# Nanobody mutants against a Maribellus cyclase

Target, a cyclase from Maribellus: MIASFVKHKVDNFEAWKKVYEEFSKVRKEKGVIGASVLQEISDPETVIVVHEFDNLDVASRFFESEELKNAMKNAGVQGQPEIWIGNVKERTPF

Starting nanobody, numbered sequentially like the target: QVQLVESGGGLVQPGRSLRLSCAASGYDISNAMVAWYRQAPGKQRELVASINSSGNTAYADSVKGRFTISRDNGKNTVYLQMNSLKPEDTAVYYCNVILEDYWGQGTQVTVSS

In silico complex, binder last:
Amino acid sequence: MIASFVKHKVDNFEAWKKVYEEFSKVRKEKGVIGASVLQEISDPETVIVVHEFDNLDVASRFFESEELKNAMKNAGVQGQPEIWIGNVKERTPF
Amino acid sequence: QVQLVESGGGLVQPGRSLRLSCAASGYDISNAMVAWYRQAPGKQRELVASINSSGNTAYADSVKGRFTISRDNGKNTVYLQMNSLKPEDTAVYYCNVILEDYWGQGTQVTVSS
Repeated sequence: MIASFVKHKVDNFEAWKKVYEEFSKVRKEKGVIGASVLQEISDPETVIVVHEFDNLDVASRFFESEELKNAMKNAGVQGQPEIWIGNVKERTPF
Repeated sequence: QVQLVESGGGLVQPGRSLRLSCAASGYDISNAMVAWYRQAPGKQRELVASINSSGNTAYADSVKGRFTISRDNGKNTVYLQMNSLKPEDTAVYYCNVILEDYWGQGTQVTVSS
């Protein structure tokens, strides 16, 4: 299992979040098996999105999908995102 | 105008090496995640390797231990060092800025005896 972390600025968090929520079915269809949305503490228009995938191939197809590109454009994403991808080696629920 | 130009492809024998370059112009890749993709005849395009702005890398299982992605932000360029090449690595190789619609035109890599 792998996780991606995507940090980007948005025009408006609430407007972005609405588009993100409307995209939920497409995320599931594209293989997202877990998701978290973080708002940066000191900047409400900076979002960190965490997605989980079974493997890197599933993740890469999500990143290259036209549906995602269109959703990001509609959501008011600004500039270049920062992206990290890693293997999920451990989760500790406490 | 944003342009990504791949180079360094060619015809090589199995077990040999090639180094691909992806030079960007009109776009500063310093903060970008850049990836190499490949597409073999009759197959879907697949991710080969990626590198983010912090140097975090990811590789497809088929190339781990053989390929190395690197970046030189001063030259606005990303590289793919391909070692121990196999016939299965035969494809057109593309670079792409992840989550952007910027693709190169590709460079052909052919691994054949």

All structures and binding effects here were computed and would need confirming by experiment.

## Along the target's strand and neighbouring loop

Mutating the nanobody from M to I at position 33 was predicted to impair binding. M33, in CDR1, had packed on the target's strand residues I83 and I85, and the mutant could not be placed reliably. A shorter, branched side chain may have struggled to reach both.

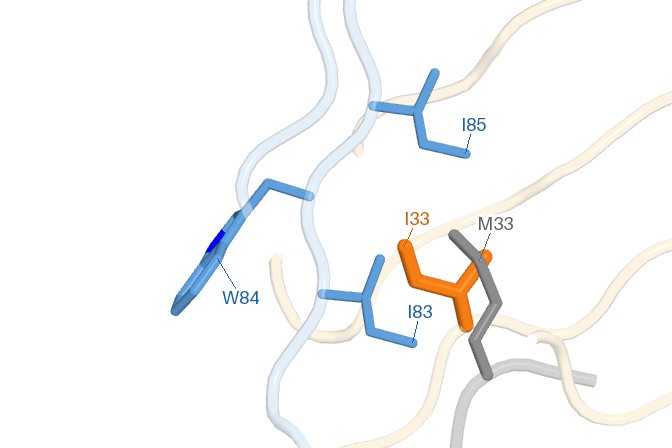
M to I at position 33 near I83, W84 and I85, with the old side chain gray, the new one orange and target residues blue. Throughout, dashed lines are the polar contacts of just the one model drawn; the text counts only contacts that most of the models share.

With Y to L at position 27, D to V at 28 and N to T at 52, computed binding went down. Y27 and the D28 backbone had hydrogen-bonded to the target's Q80, and N52 to its I83 backbone. The mutant's pose was uncertain, and no single mutation could be blamed.

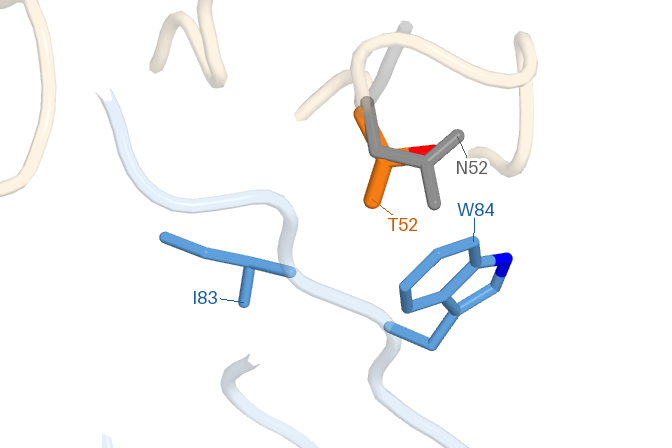
N to T at position 52, overlaid on the template's pose, near target I83 and W84.

E to N at position 100, in CDR3, lowered computed binding. E100 had only grazed the target's K69 and its G79–P81 loop, so the contacts did not explain why the mutant lacked a dependable pose.

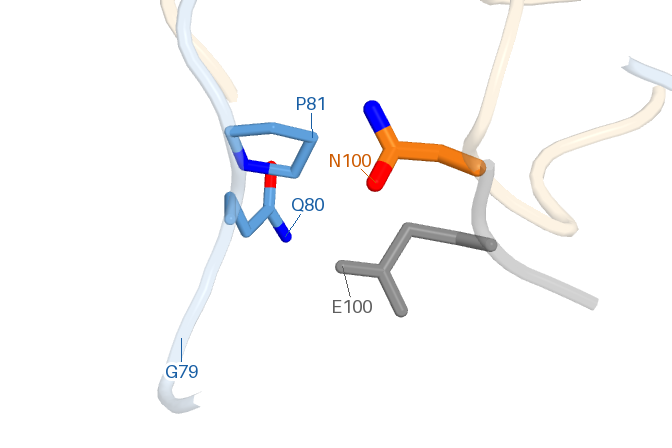
E to N at position 100 beside target G79, Q80 and P81.

Combining M to K at position 33, S to Y at 54 and D to G at 101 was predicted to impair binding. S54 had brushed the target's W84, and D101 had formed a salt bridge with its K69. No clear pose emerged. A charge against the target's I83 and I85 was one possible cause, though it was not isolated.

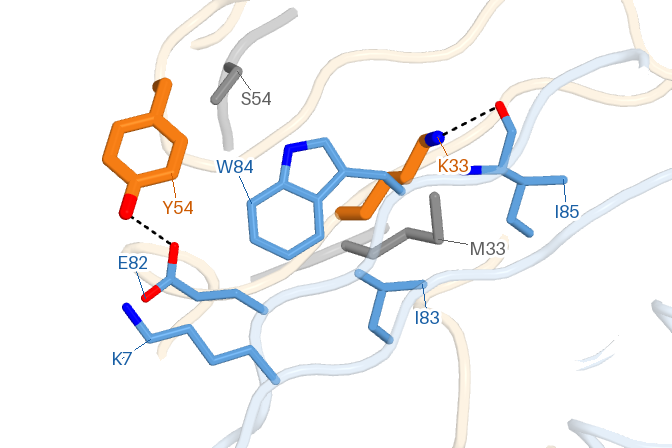
M to K at position 33 and S to Y at 54, with target K7 and E82–I85.

Computed binding fell with D to Y at position 28, and the mutant's placement was unresolved. D28 had bonded to the target's Q80 through its backbone, leaving the side chain's role unclear.

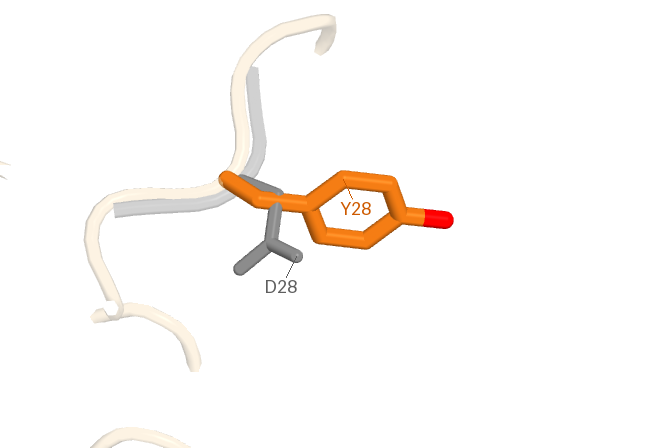
D to Y at position 28, with no target residue close enough to draw.

The next mutant carried N to I at position 52, Y to R at 59 and E to L at 100, and its computed binding went down. Its pose was unreliable. Y59 and E100 had made only glancing contacts, whereas isoleucine could not supply N52's side-chain hydrogen bond to the target's I83 backbone, a plausible contributor.

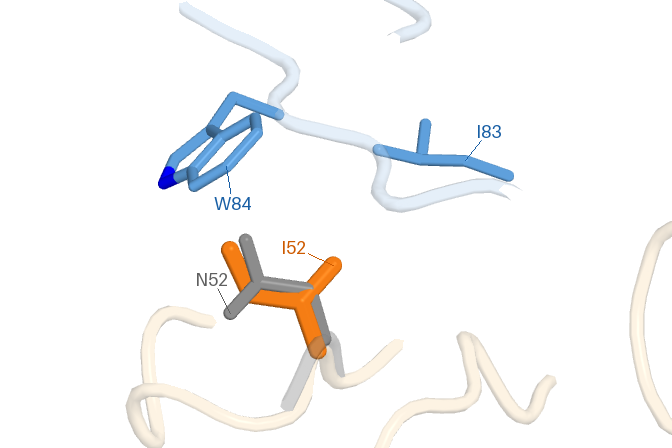
N to I at position 52, superimposed on the template's pose, near target I83 and W84.

## The hydrophobic patch facing CDR3

Together, D to N at position 28, Y to H at 59 and L to P at 99 were predicted to impair binding. L99 had nestled among the target's V6, F63, L68, M72, P81 and I83. Proline might have underfilled this patch or bent CDR3, but the pose was uncertain and the mutations were not separated.

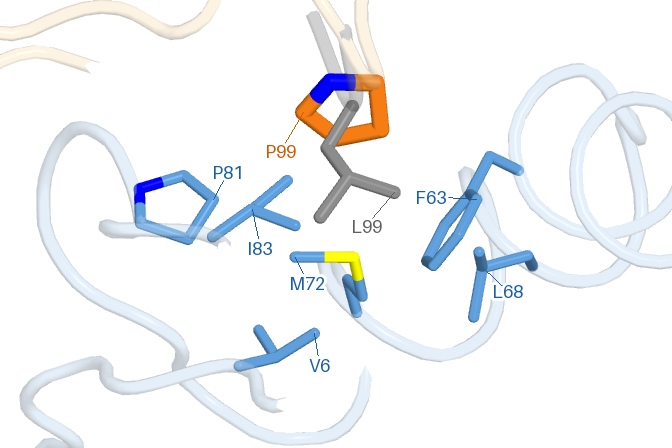
L to P at position 99 among target V6, F63, L68, M72, P81 and I83.

I to V at position 98 raised computed binding, and this mutant became the template. V98 packed on the target's F63 and I83, just as I98 had. The contacts showed no reason for the gain, although the smaller hydrophobic side chain may have fitted more easily.

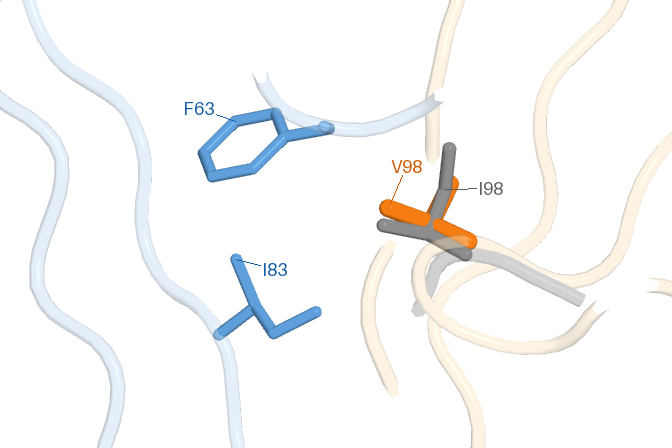
I to V at position 98 against target F63 and I83.

With N to Y at position 31, N to D at 56 and L to Y at 99, computed binding dropped sharply. N31 had skimmed the target's Q80 and P81, while N56 had packed on its W84 and hydrogen-bonded to its I85 backbone. No convincing pose remained. Tyrosine may have crowded the patch that held L99, though the other mutations could also have been responsible.

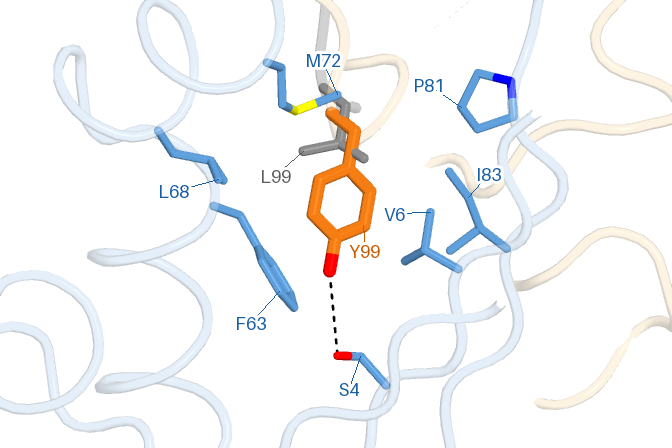
L to Y at position 99 among target residues including V6, F63, M72 and I83.

## CDR1 and CDR2, from target Q80 to I85

Y to H at position 27 left computed binding about the same, so the template was kept. H27 retained the hydrogen bond to the target's Q80 but lost the packing. New contacts to Q80 from the nanobody's A32 backbone and E100 perhaps compensated.

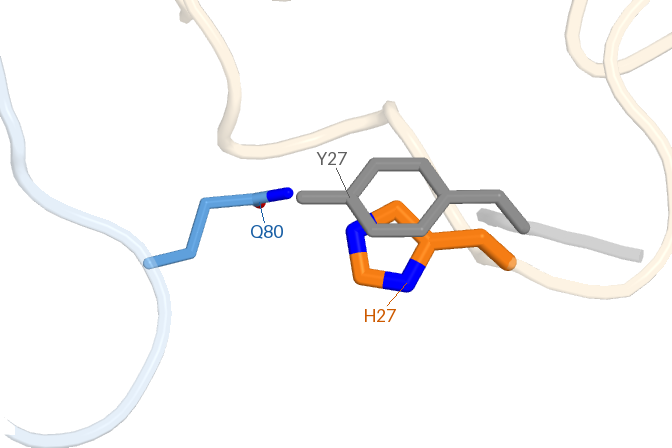
Y to H at position 27 beside target Q80.

N to M at position 52 was predicted to impair binding severely, and the complex could not be modelled with confidence. Like isoleucine earlier, methionine lacked the amide that had bonded to the target's I83 backbone. Threonine had been polar but shorter, so both polarity and reach may have mattered.

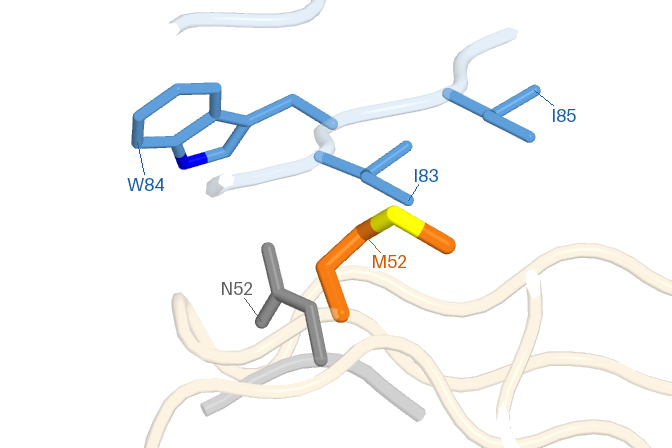
N to M at position 52 near target I83, W84 and I85.

Computed binding also fell steeply with N to G at position 56, which left the pose in doubt. Glycine had no side chain to rest on the target's W84 or reach its I85 backbone, and it may have loosened CDR2.

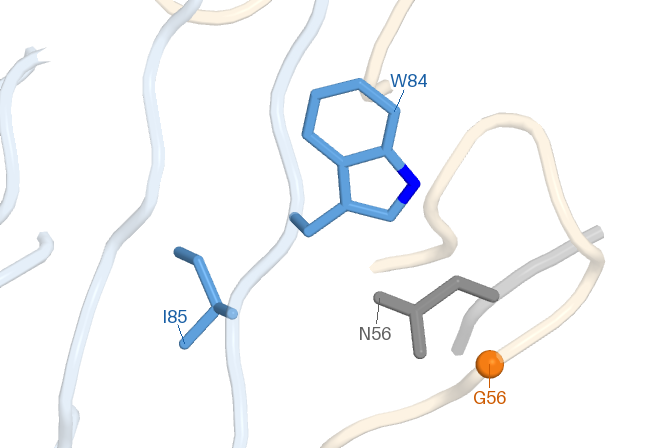
N to G at position 56 near target W84 and I85.

D to Y at position 28, now made on the V98 template, again lowered computed binding. This time the backbone hydrogen bond to the target's Q80 was seen to survive, so the contacts did not account for the loss.

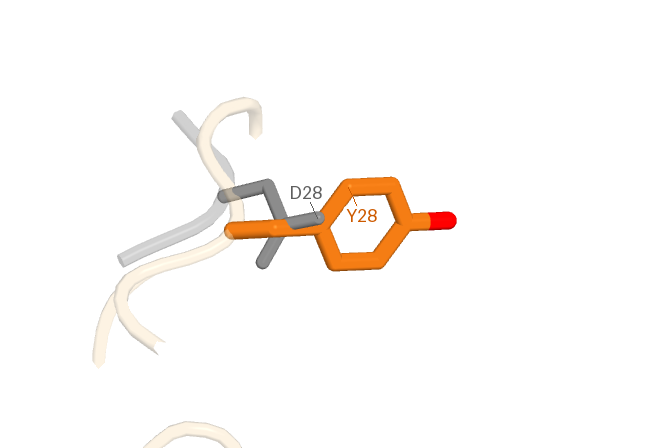
D to Y at position 28, with no target residue near enough to show.

Y to M at position 27 made little difference to computed binding and was not kept. M27 packed on the target's Q80 without the hydrogen bond, the reverse of H27. Neither interaction seemed indispensable by itself.

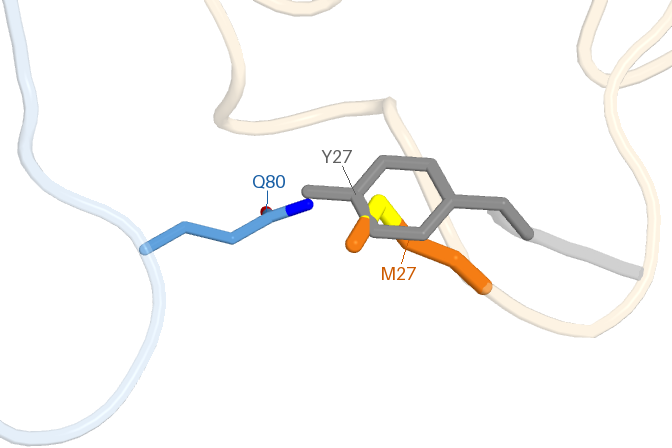
Y to M at position 27 beside target Q80.

With Y to V at position 59, computed binding held roughly steady, and the template stayed. Both side chains only grazed the target's helix residue L56, consistent with a peripheral position.

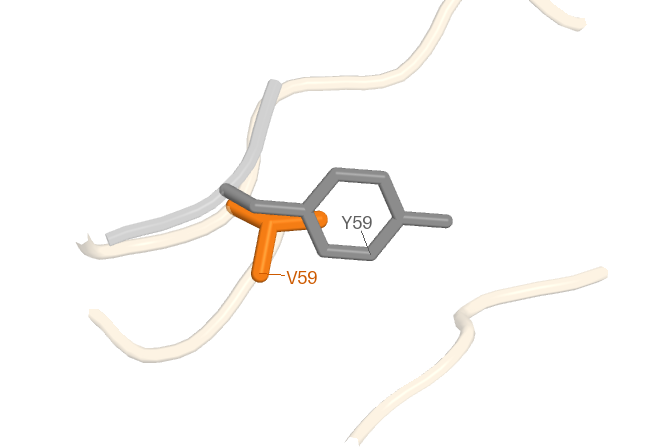
Y to V at position 59, with no target residue within drawing range.

## Around target W84 and Q80

S to H at position 54 was predicted to improve binding, and it was carried forward with V98. Serine had hardly reached the target's W84, whereas histidine packed on it. The flat ring probably offered the tryptophan more surface.

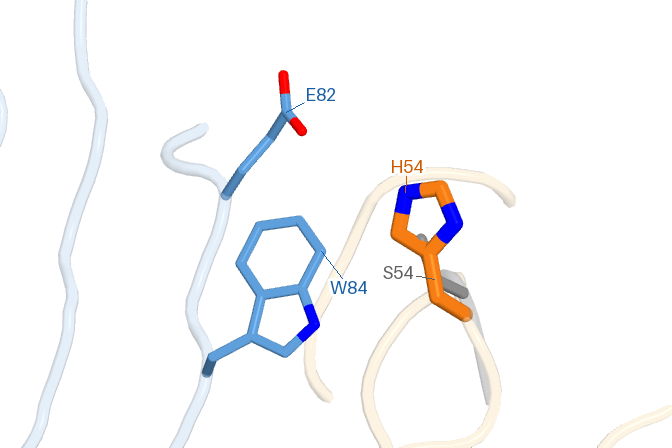
S to H at position 54 near target E82 and W84.

Computed binding went up with A to S at position 32, N to S at 56 and D to G at 101, and all three entered the template. S32 turned a faint contact with the target's Q80 into a hydrogen bond. S56 still packed on the target's W84 but lost the bond to I85, suggesting that glycine's earlier cost reflected lost packing or added flexibility. G101 gave up the salt bridge with the target's K69 but also removed a like charge near its E66.

Elsewhere, the nanobody's Y37 gained packing and a backbone hydrogen bond at target S60, and L99 regained target L68, while A58 lost contact with target L56. The gain could not be assigned to one mutation.

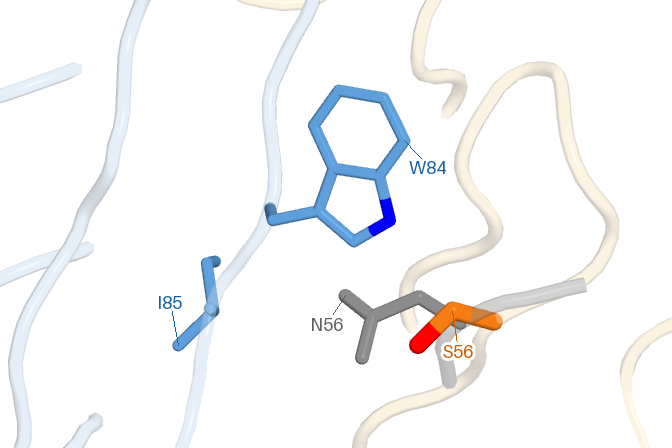
N to S at position 56 near target W84 and I85.

S to H at position 32 sent computed binding far down. H32 packed on the target's Q80 instead of hydrogen-bonding to it, and the nanobody's Y27, D28 and E100 each lost a contact with Q80. The ring was probably too bulky for a space that had accommodated alanine and serine.

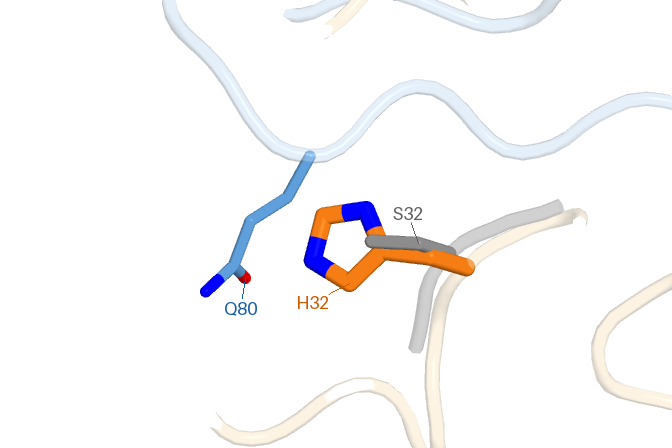
S to H at position 32 beside target Q80.

## The final interface

The best design carried S32, H54, S56, V98 and G101. It had a confidently modelled interface, and its computed binding was far above that of the starting nanobody.

Final sequence: QVQLVESGGGLVQPGRSLRLSCAASGYDISNSMVAWYRQAPGKQRELVASINSHGSTAYADSVKGRFTISRDNGKNTVYLQMNSLKPEDTAVYYCNVVLEGYWGQGTQVTVSS

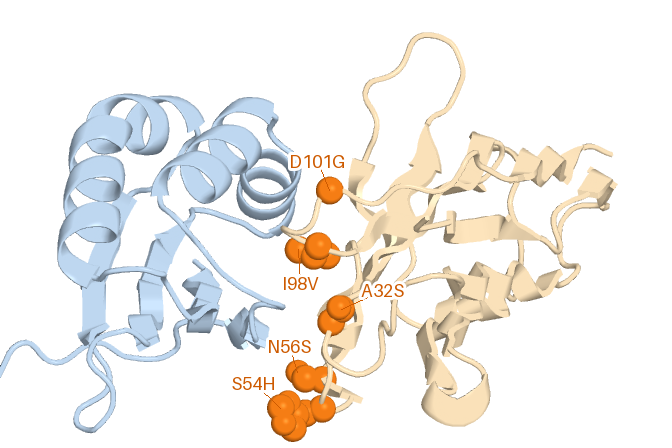
The final complex, with the target pale blue, the nanobody pale orange and side chains that differ from the start as orange spheres.

The predictions favored modestly sized hydrophobic residues at the center: the nanobody's V98 on target F63 and I83, L99 in the adjoining patch, and M33 on target I83 and I85. In CDR2 they favored N52 bonding to the target's I83 backbone, with H54 and S56 against its W84. Around target Q80 they favored a small polar residue at nanobody position 32 and aspartate over tyrosine at 28, while 27 accepted Y, H or M.

The framework covered the target's helical face, with L47 on L56 and S60, Y37 on S60 and E64, Q44 bonding to R61, R45 pairing with E64, and W103 packing on E64. These nanobody positions were never mutated, so their preferences remained unknown.

The predictions argued against bulk at nanobody position 32, isoleucine at 33, a hydrophobic residue at 52, glycine at 56 and asparagine at 100. Proline and tyrosine at 99 were also suspect, though each was tried only alongside other mutations.